Q: The target is a surface-adhesin protein E-like domain-containing protein from Betaproteobacteria.

Target sequence: MKKLCATLFALAATMAHAEWVKIDVKSSDQIERFIDPNRIRQSGPMNTMRRVWELSNLPTRMPNTARSIKSYIEYDCKDRRIRTIEEAFFSQHFAQGEPLAAMNQATKLGDWRDMGKGGADEMIFDRVCPSG

Starting antibody Fv, each chain numbered sequentially: VH: DVQLQESGPGLVKPSQSLSLTCSVTGYSYTTSTDWNWIRQFPGNKLEWMGYIDDEGHTLYNPSLKNRVSITRDTSKNQFFLKLNSVTAEDTARYYCTRTRLGISYWGQGTLVTVSA VL: DIVMTQSQKFMSTSVGDRVSITCKASQNIRNVLAWYQQKPGQSPKLLIYSASTRHTGVPDRFTGSGSGTDFTLTINNMKSEDLADYFCQQQYIYPSTFGAGTKLELK

This is the structural model for those sequences.
């Protein structure tokens, strides 16, 4: 019993890490985009929205020195719209290193916008929203 | 209290090289700083030309087709612009700037005219 | 390259007015946008960075808003000293790029 419980806890501990899954989209800006499929949250009226953690790794550092951006994004599955809930900028890839506090603001709910066609936003939408 | 001042010839002949110096005063040691050259054309259009950072890394605007180089002399707190093979279309006011964490400080700019 | 569009080259205004200057990016630039004021014979001066954060010493009548692709600089209670050219700049991806500017004029 105790050995089985310890084994289950060890497996759960090794599986508790957030995993960034790459969104395979060809992009002229060479930004690598990722989602955390283990942290998708239903939201909004009648649970018609999805909140998704996304990560962007930049090919070169930003003019403000960031190398990655961690974003909490909401998809309106019914009306096919997207908005940013919050973002944070980091000095290294995969949201590592120091958070860049001078650039990171208090969380602001961004405006709803249409998705671009054929880009990473639409691919993520198709993955996290129910069909039809 | 960072102060930036551009200096160099105000007139350059076509096909020659434009060379400018940015002198920095009031600077204390910091990290994560970009030292940029930005130019403003007649008609007010602004163009970022490139930077050198505190580690000596450079990045240039591809629109300049490898005509640009930026260097520095840390012992004198200066950084430099060289633009090769100039034409009249390179006539502009040239600024040096310091950018850190989205905050930028600009020099007063120096007018460079490219004319025969 | 990311194209920054300021659709109005000129705006007529009066002292005391509320003025809104727009800037549109050709792709998502998050909130990584700066606004500058430039008076004749002067260098650009930073007003707003990170879309909405006022630089030190900028009066609170200047506010920035927007994210993604659509951005606005608003001047409440316009003063005569606010007559200038205004530029947006994306600081998201090199090469960093600027809008063509909007000149505020008296009616």
């Amino acid at each position: 019993m105790k050995k089985l419980c310890a084994t289950l806890f060890a497996l759960a501990a090794t599986m508790a890490h957030a995993e960034w899954v790459k969104i395979d989209v060809k992009s002229s800006d060479q930004i690598e985009r990722f989602i955390d499929p283990n942290r998708i949250r239903q939201s909004g009226p009648m649970n018609t929205m999805r909140r998704v953690w996304e990560l962007s790794n930049l090919p070169t550092r930003m003019p403000n020195t960031a190398r990655s951006i961690k974003s909490y994004i909401e998809y309106d599955c019914k009306d096919r719209r997207i908005r940013t809930i919050e973002e944070a900028f980091f000095s290294q890839h995969f949201a590592q290193g120091e958070p860049l506090a001078a650039m990171n603001q208090a969380t602001k709910l961004g405006d709803w916008r249409d998705m671009g066609k054929g880009g990473a936003d639409e691919m993520i939408f198709d993955r996290v929203c129910p069909s039809g | 209290d960072v102060q930036l001042q551009e200096s160099g010839p105000g007139l350059v002949k076509p096909s020659q090289s434009l060379s400018l110096t940015c002198s920095v005063t009031g600077y204390s040691y910091t990290t994560s700083t970009d030292w940029n050259w930005i130019r403003q054309f007649p008609g007010n259009k602004l163009e970022w030309m490139g930077y050198i950072d505190d580690e000596g890394h450079t990045l240039y605007n591809p629109s300049l087709k490898n005509r640009v180089s930026i260097t520095r002399d840390t012992s004198k707190n200066q950084f430099f612009l060289k633009l090769n093979s100039v034409t009249a279309e390179d006539t502009a006011r040239y600024y040096c700037t310091r950018t850190r964490l989205g905050i930028s400080y600009w020099g007063q700019g120096t007018l460079v005219t490219v004319s025969a | 390259d990311i194209v920054m569009t300021q659709s109005q080259k000129f705006m007529s205004t009066s002292v005391g007015d509320r003025v809104s200057i727009t800037c549109k990016a050709s792709q998502n630039i998050r909130n990584v946008l700066a606004w500058y004021q430039q008076k004749p014979g002067q260098s650009p001066k930073l007003l707003i960075y990170s879309a909405s954060t006022r630089h030190t010493g900028v009066p609170d009548r200047f506010t920035g808003s927007g994210s993604g692709t659509d951005f606005t600089l608003t001047i409440n209670n316009m003063k005569s000293e606010d007559l200038a050219d205004y530029f947006c700049q994306q600081q998201y991806i090199y090469p960093s790029t600027f809008g063509a500017g909007t000149k505020l004029e008296l009616k």

A: Everything said here about structures and binding comes from computed predictions, not measurements.

Q: With H: and L: marking the antibody chains and target residues left unprefixed, is H:D34V+L:I93S a predicted upgrade or downgrade?

A: A large upgrade, so this mutant becomes the parent. In CDR-H1, position 34 trades a salt bridge with R61 for packing against T65. In CDR-L3, position 93 leaves D29 and I31 and only grazes P63. The pose shifts: H:S32 and H:L101 gain backbone hydrogen bonds to T65, and H:R100 pairs with E98, while L:R30 loses S56, I69 and S71. The new seating probably explains the gain, but neither mutation can be credited alone.

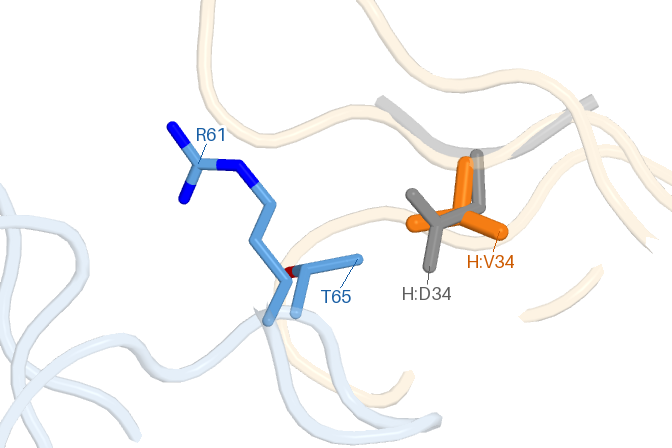
H:D34V near R61 and T65, with the old binder laid onto the new pose, the old side chain gray, the new one orange and target residues blue. Dashes in these pictures mark polar contacts in a single prediction; a bond that most other predictions lack is treated as absent in the text.

Q: Is L:R30S+L:Y94W expected to enhance or reduce affinity?

A: To reduce it sharply, with no reliable docking. In the parent, L:R30 in CDR-L1 forms a salt bridge with E87 and lies against F89, while L:Y94 in CDR-L3 hydrogen-bonds to the M62 backbone and rests on M62 and P63. Serine lacks arginine's charge and reach, and tryptophan may crowd the target loop.

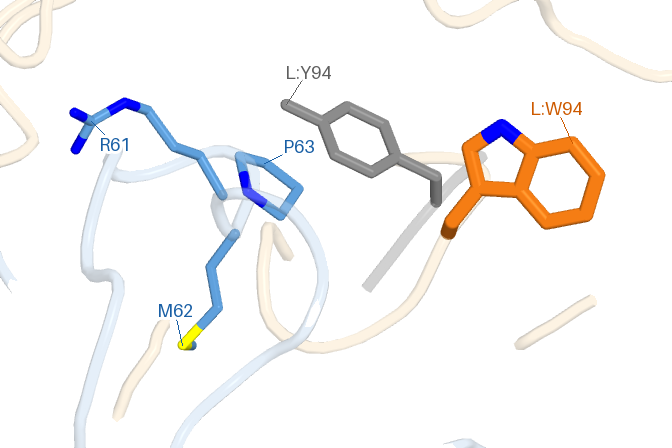
L:Y94W beside R61, M62 and P63, with the mutant laid onto the parent's pose.

Q: How does H:D54K+L:R30N change predicted binding?

A: It erodes it severely, and no trustworthy complex emerges. Asparagine cannot keep the salt bridge to E87, and lysine puts a positive charge in CDR-H2 where aspartate brushes R61. Either could be responsible, though the loss of L:R30 is shared with the previous mutant.

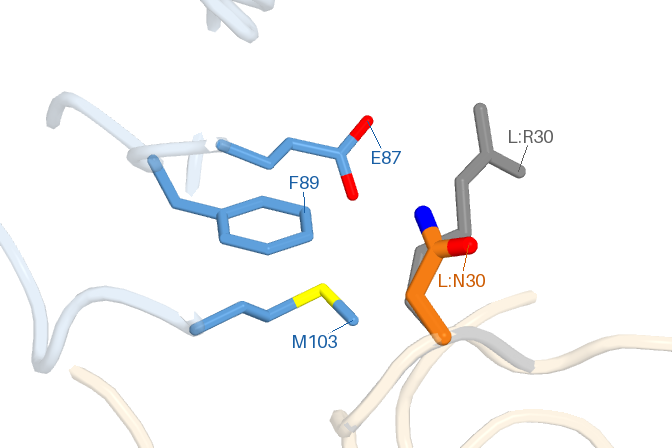
L:R30N near E87, F89 and M103, with the mutant laid onto the parent's pose.

Q: Is H:S32Y likely to gain or lose affinity?

A: Likely to lose a great deal, with its placement left uncertain. The parent's serine in CDR-H1 hydrogen-bonds to S91 and makes a backbone hydrogen bond with T65. A tyrosine ring is probably too bulky for such a close approach.

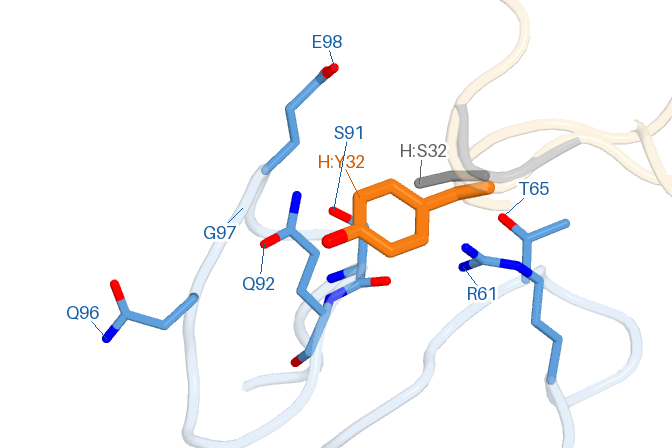
H:S32Y among R61, T65, S91, Q92 and E98, with the mutant laid onto the parent's pose.

Q: Is H:S32K+H:G102A predicted to harm or help the complex?

A: To harm it badly; the antibody finds no dependable position. Lysine replaces the same hydrogen-bonding serine, and alanine adds a methyl where H:G102 in CDR-H3 pairs backbone to backbone with N64. Both may obstruct a tight fit.

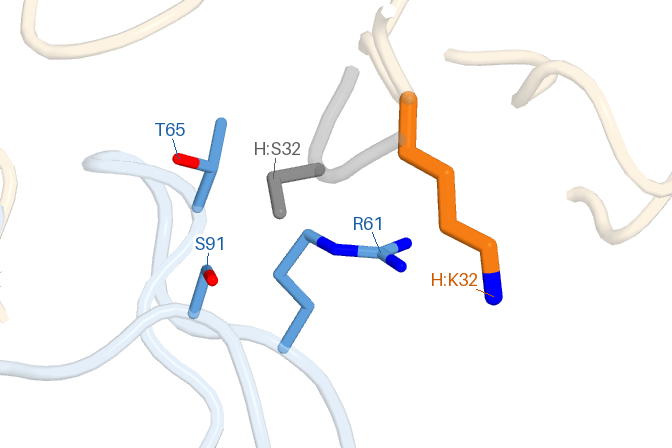
H:S32K with R61, T65 and S91.

Q: Is H:L59A+H:L101H an upgrade or a downgrade for modelled binding?

A: An upgrade, and both mutations carry forward. Position 59 in CDR-H2 has no lasting target contact either way. In CDR-H3, histidine keeps leucine's backbone bond to T65 and its packing against E98 and L100, though not the backbone bond to N64. Elsewhere, H:E55 gains a salt bridge with R67, H:V34 meets R61 and H:H57 meets T60, while H:R100 loses E98 and L:V32 loses M62. The benefit may come from this wider adjustment.

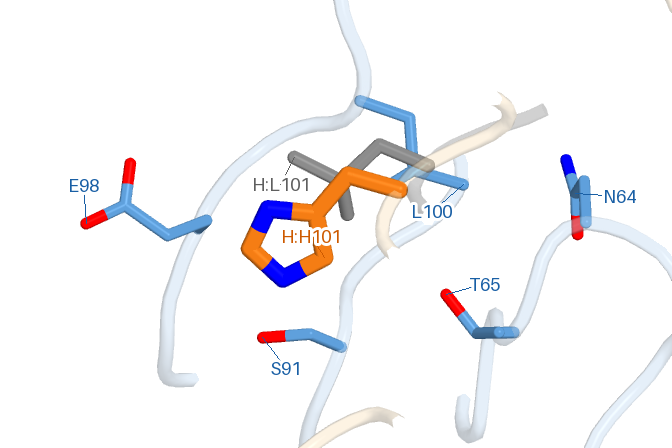
H:L101H with N64, T65, S91, E98 and L100.

Q: Should H:G102L+L:S52K be affinity-enhancing or affinity-reducing?

A: It is expected to be strongly reducing. Leucine presses against N64 and L100, but glycine's backbone bond to N64 disappears. Position 52 in CDR-L2 stays clear of the target. Together with the alanine mutant, this suggests that H:102 has little room for a side chain, though neither change is seen alone.

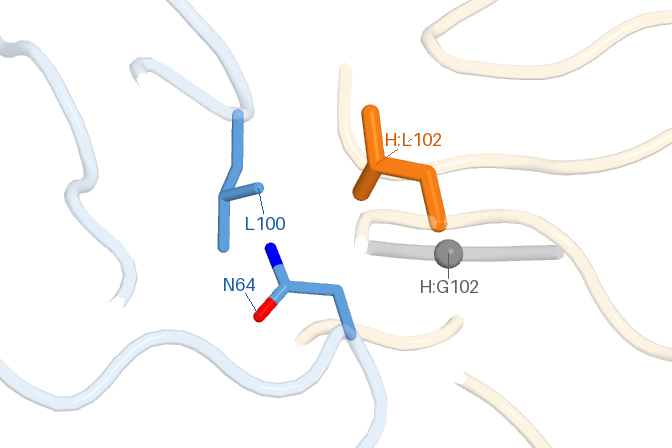
H:G102L against N64 and L100.

Q: What does H:D53F+L:T53S do to computed binding?

A: It erodes it heavily, leaving no credible docking. H:D53 in CDR-H2 only skims R61 in the parent, and L:T53 in CDR-L2 makes no regular contact, so direct contacts explain little. Replacing a small acid with a large ring near arginine is the likelier problem.

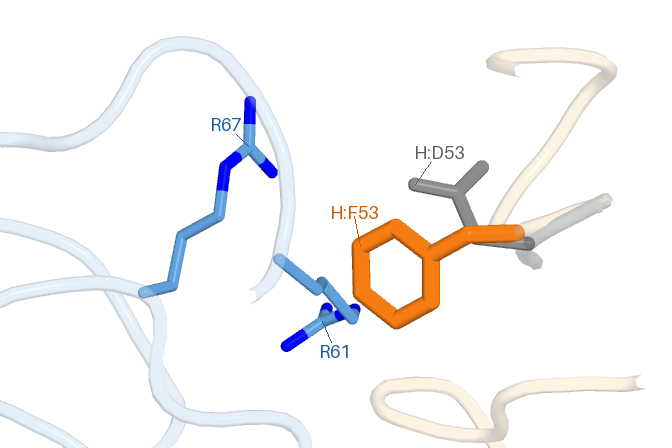
H:D53F near R61 and R67, with the mutant laid onto the parent's pose.

Q: Would H:R100Q+L:Y49E be likely to gain or lose affinity?

A: Likely to lose much of it. In CDR-H3, arginine grazes T65, and glutamine makes only faint contact with N64, T65, E98 and L100. Framework position L:49 stays off the target. Elsewhere, H:S32 loses its backbone bond to T65, and both H:V34 and H:D54 lose their hold on R61, although H:D53 gains a salt bridge to it. The replaced residues may support the binding loops indirectly.

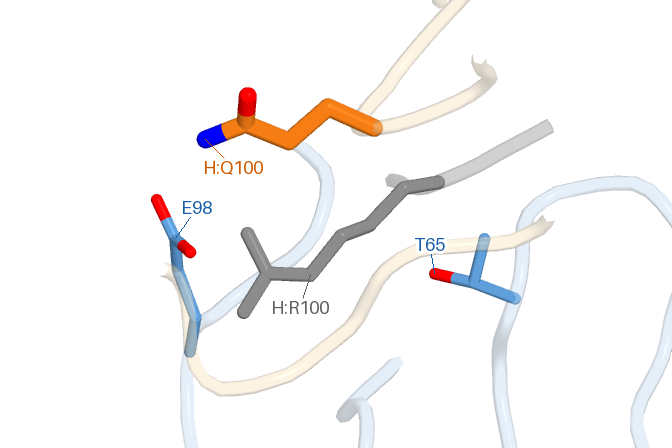
H:R100Q near T65 and E98.

Q: Do the predictions make L:Y94N harmful or helpful?

A: Helpful, and it joins the parent. Tyrosine hydrogen-bonds to the backbone of R61 and M62 and lies against M62 and P63. Asparagine keeps just the R61 bond and the P63 contact. However, H:Y51 now leans on R61 and bonds to its backbone, and H:D53 forms a salt bridge with it, while H:H57 loses T60. The smaller polar side chain plausibly lets CDR-H2 close around R61.

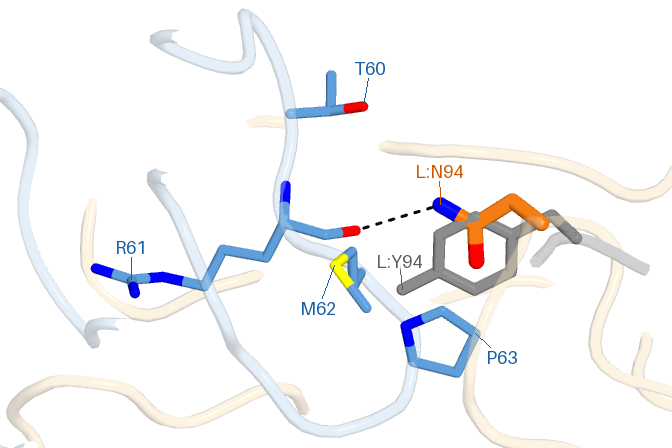
L:Y94N beside T60, R61, M62 and P63.

Q: Is H:T33V a predicted upgrade or downgrade?

A: Neither; it is a sideways move, and the parent stays. Threonine and valine have similar shapes, and each only brushes R61 and T65 from CDR-H1. The hydroxyl seems to contribute little.

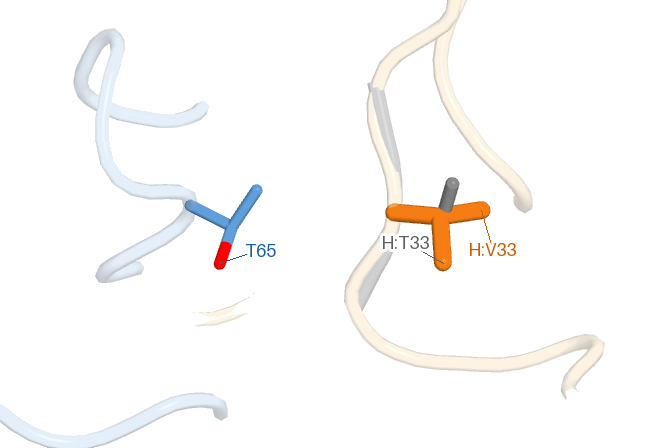
H:T33V near T65.

Q: Is L:R30L+L:S93W expected to raise or lower affinity?

A: To lower it. Leucine still lies against E87 and F89 but gives up the salt bridge and the contact with M103. Tryptophan reaches I31 and M62, where serine only grazes P63, but L:Y92 loses M62. The added nonpolar contact apparently does not offset these losses.

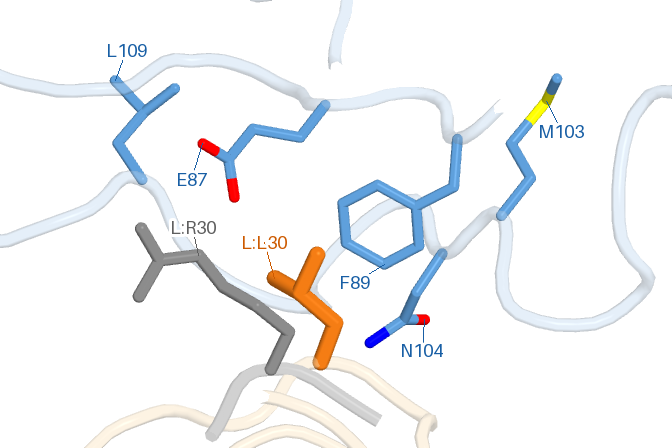
L:R30L with E87, F89, M103, N104 and L109.

Q: How does H:S32K+L:S93R alter modelled binding?

A: It erodes it. Lysine lies along R61, S91 and Q92 without serine's hydrogen bonds to T65 and S91, and it brings like charge close to R61. Arginine at L:93 skims P63 just as serine does. The H:32 change is the likelier cause, consistent with the tyrosine result.

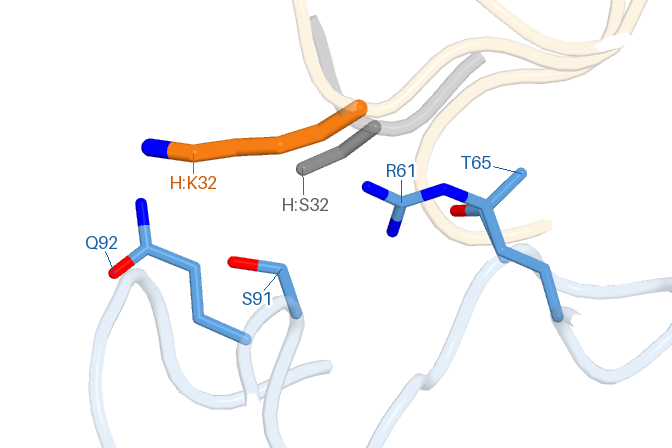
H:S32K with R61, T65, S91 and Q92.

Q: Is L:I29V+L:S96T likely to gain or lose affinity?

A: Likely neither; affinity probably holds, and the parent is unchanged. Position 29 in CDR-L1 has no consistent target contact, and threonine in CDR-L3 rests on P63 as serine does. L:R30 loses M103 at no evident overall cost.

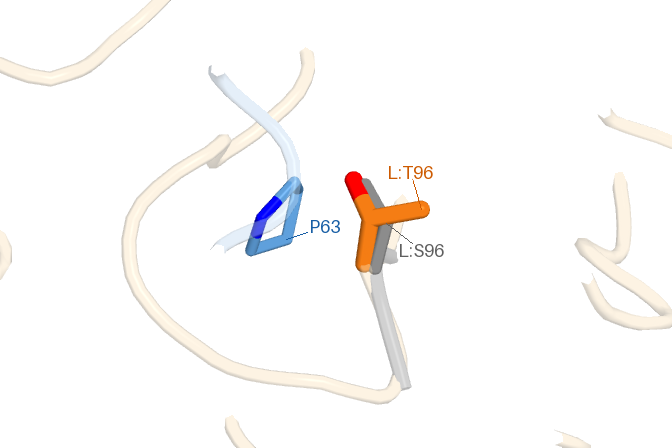
L:S96T against P63.

Q: Is H:H57I+L:V32L predicted to be harmful or helpful?

A: Helpful, making this the new parent. In CDR-H2, histidine skims R67, while isoleucine lightly touches P59 and T60 as well. In CDR-L1, leucine keeps valine's contact with F89 but drops N64. It may fit the aromatic ring better, but the contacts do not clearly explain the gain.

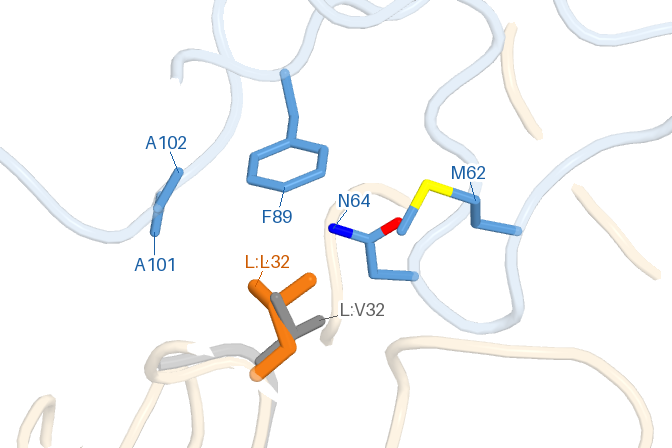
L:V32L among M62, N64, F89, A101 and A102.

Q: For predicted binding, is H:D53N+L:N28W an upgrade or a downgrade?

A: A large downgrade. H:D53 lies against R61 and forms a salt bridge with it, whereas neutral asparagine hardly reaches it. In CDR-L1, position 28 goes from grazing L109 to resting on R113. The lost charge is a plausible cause, fitting the phenylalanine result, but tryptophan may contribute.

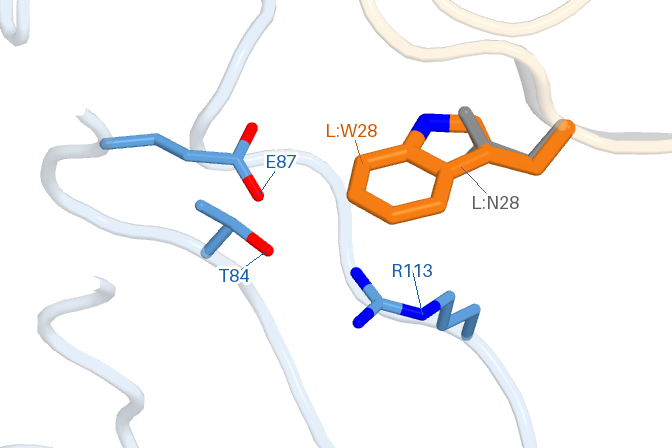
L:N28W near T84, E87 and R113, with the old binder laid onto the new pose.

Q: Which design comes out best?

A: The one carrying H:D34V+H:H57I+H:L59A+H:L101H+L:V32L+L:I93S+L:Y94N. It is predicted to bind far better than the start, with a confidently modelled interface.

Its sequence: VH: DVQLQESGPGLVKPSQSLSLTCSVTGYSYTTSTVWNWIRQFPGNKLEWMGYIDDEGITAYNPSLKNRVSITRDTSKNQFFLKLNSVTAEDTARYYCTRTRHGISYWGQGTLVTVSA VL: DIVMTQSQKFMSTSVGDRVSITCKASQNIRNLLAWYQQKPGQSPKLLIYSASTRHTGVPDRFTGSGSGTDFTLTINNMKSEDLADYFCQQQYSNPSTFGAGTKLELK

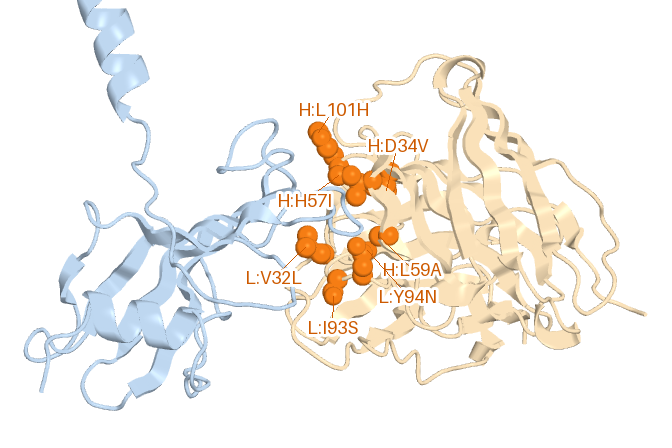
The whole final complex, with the target pale blue, the binder pale orange and side chains that differ from the start as orange spheres.

Q: What does this target want from a binder?

A: The predictions favor a close fit around the target loop from R61 to T65. Small residues suit H:S32 and H:G102, whose backbone hydrogen bonds to T65 and N64 are joined by those of H:H101 and L:Q91. Valine at H:34 supplies compact nonpolar packing, and a small polar L:N94 bonds to the R61 backbone alongside H:Y51.

They also favor complementary charges: acidic H:D53 and H:D54 for R61, H:E55 for R67, and basic L:R30 for E87. On the strand bearing E87, F89 takes nonpolar contact from L:L32 and L:Y92, while L:N94, L:Q91 and L:S96 cover P63 in the loop.

The changes to avoid are enlarging H:32 or H:102, removing the charges at L:30 or H:53, and placing lysine near R61, though most of that evidence comes from paired mutations. Even H:R100 and L:Y49, with little direct contact, are costly to replace together. Conservative swaps at H:33, L:29 and L:96 are predicted to make little difference.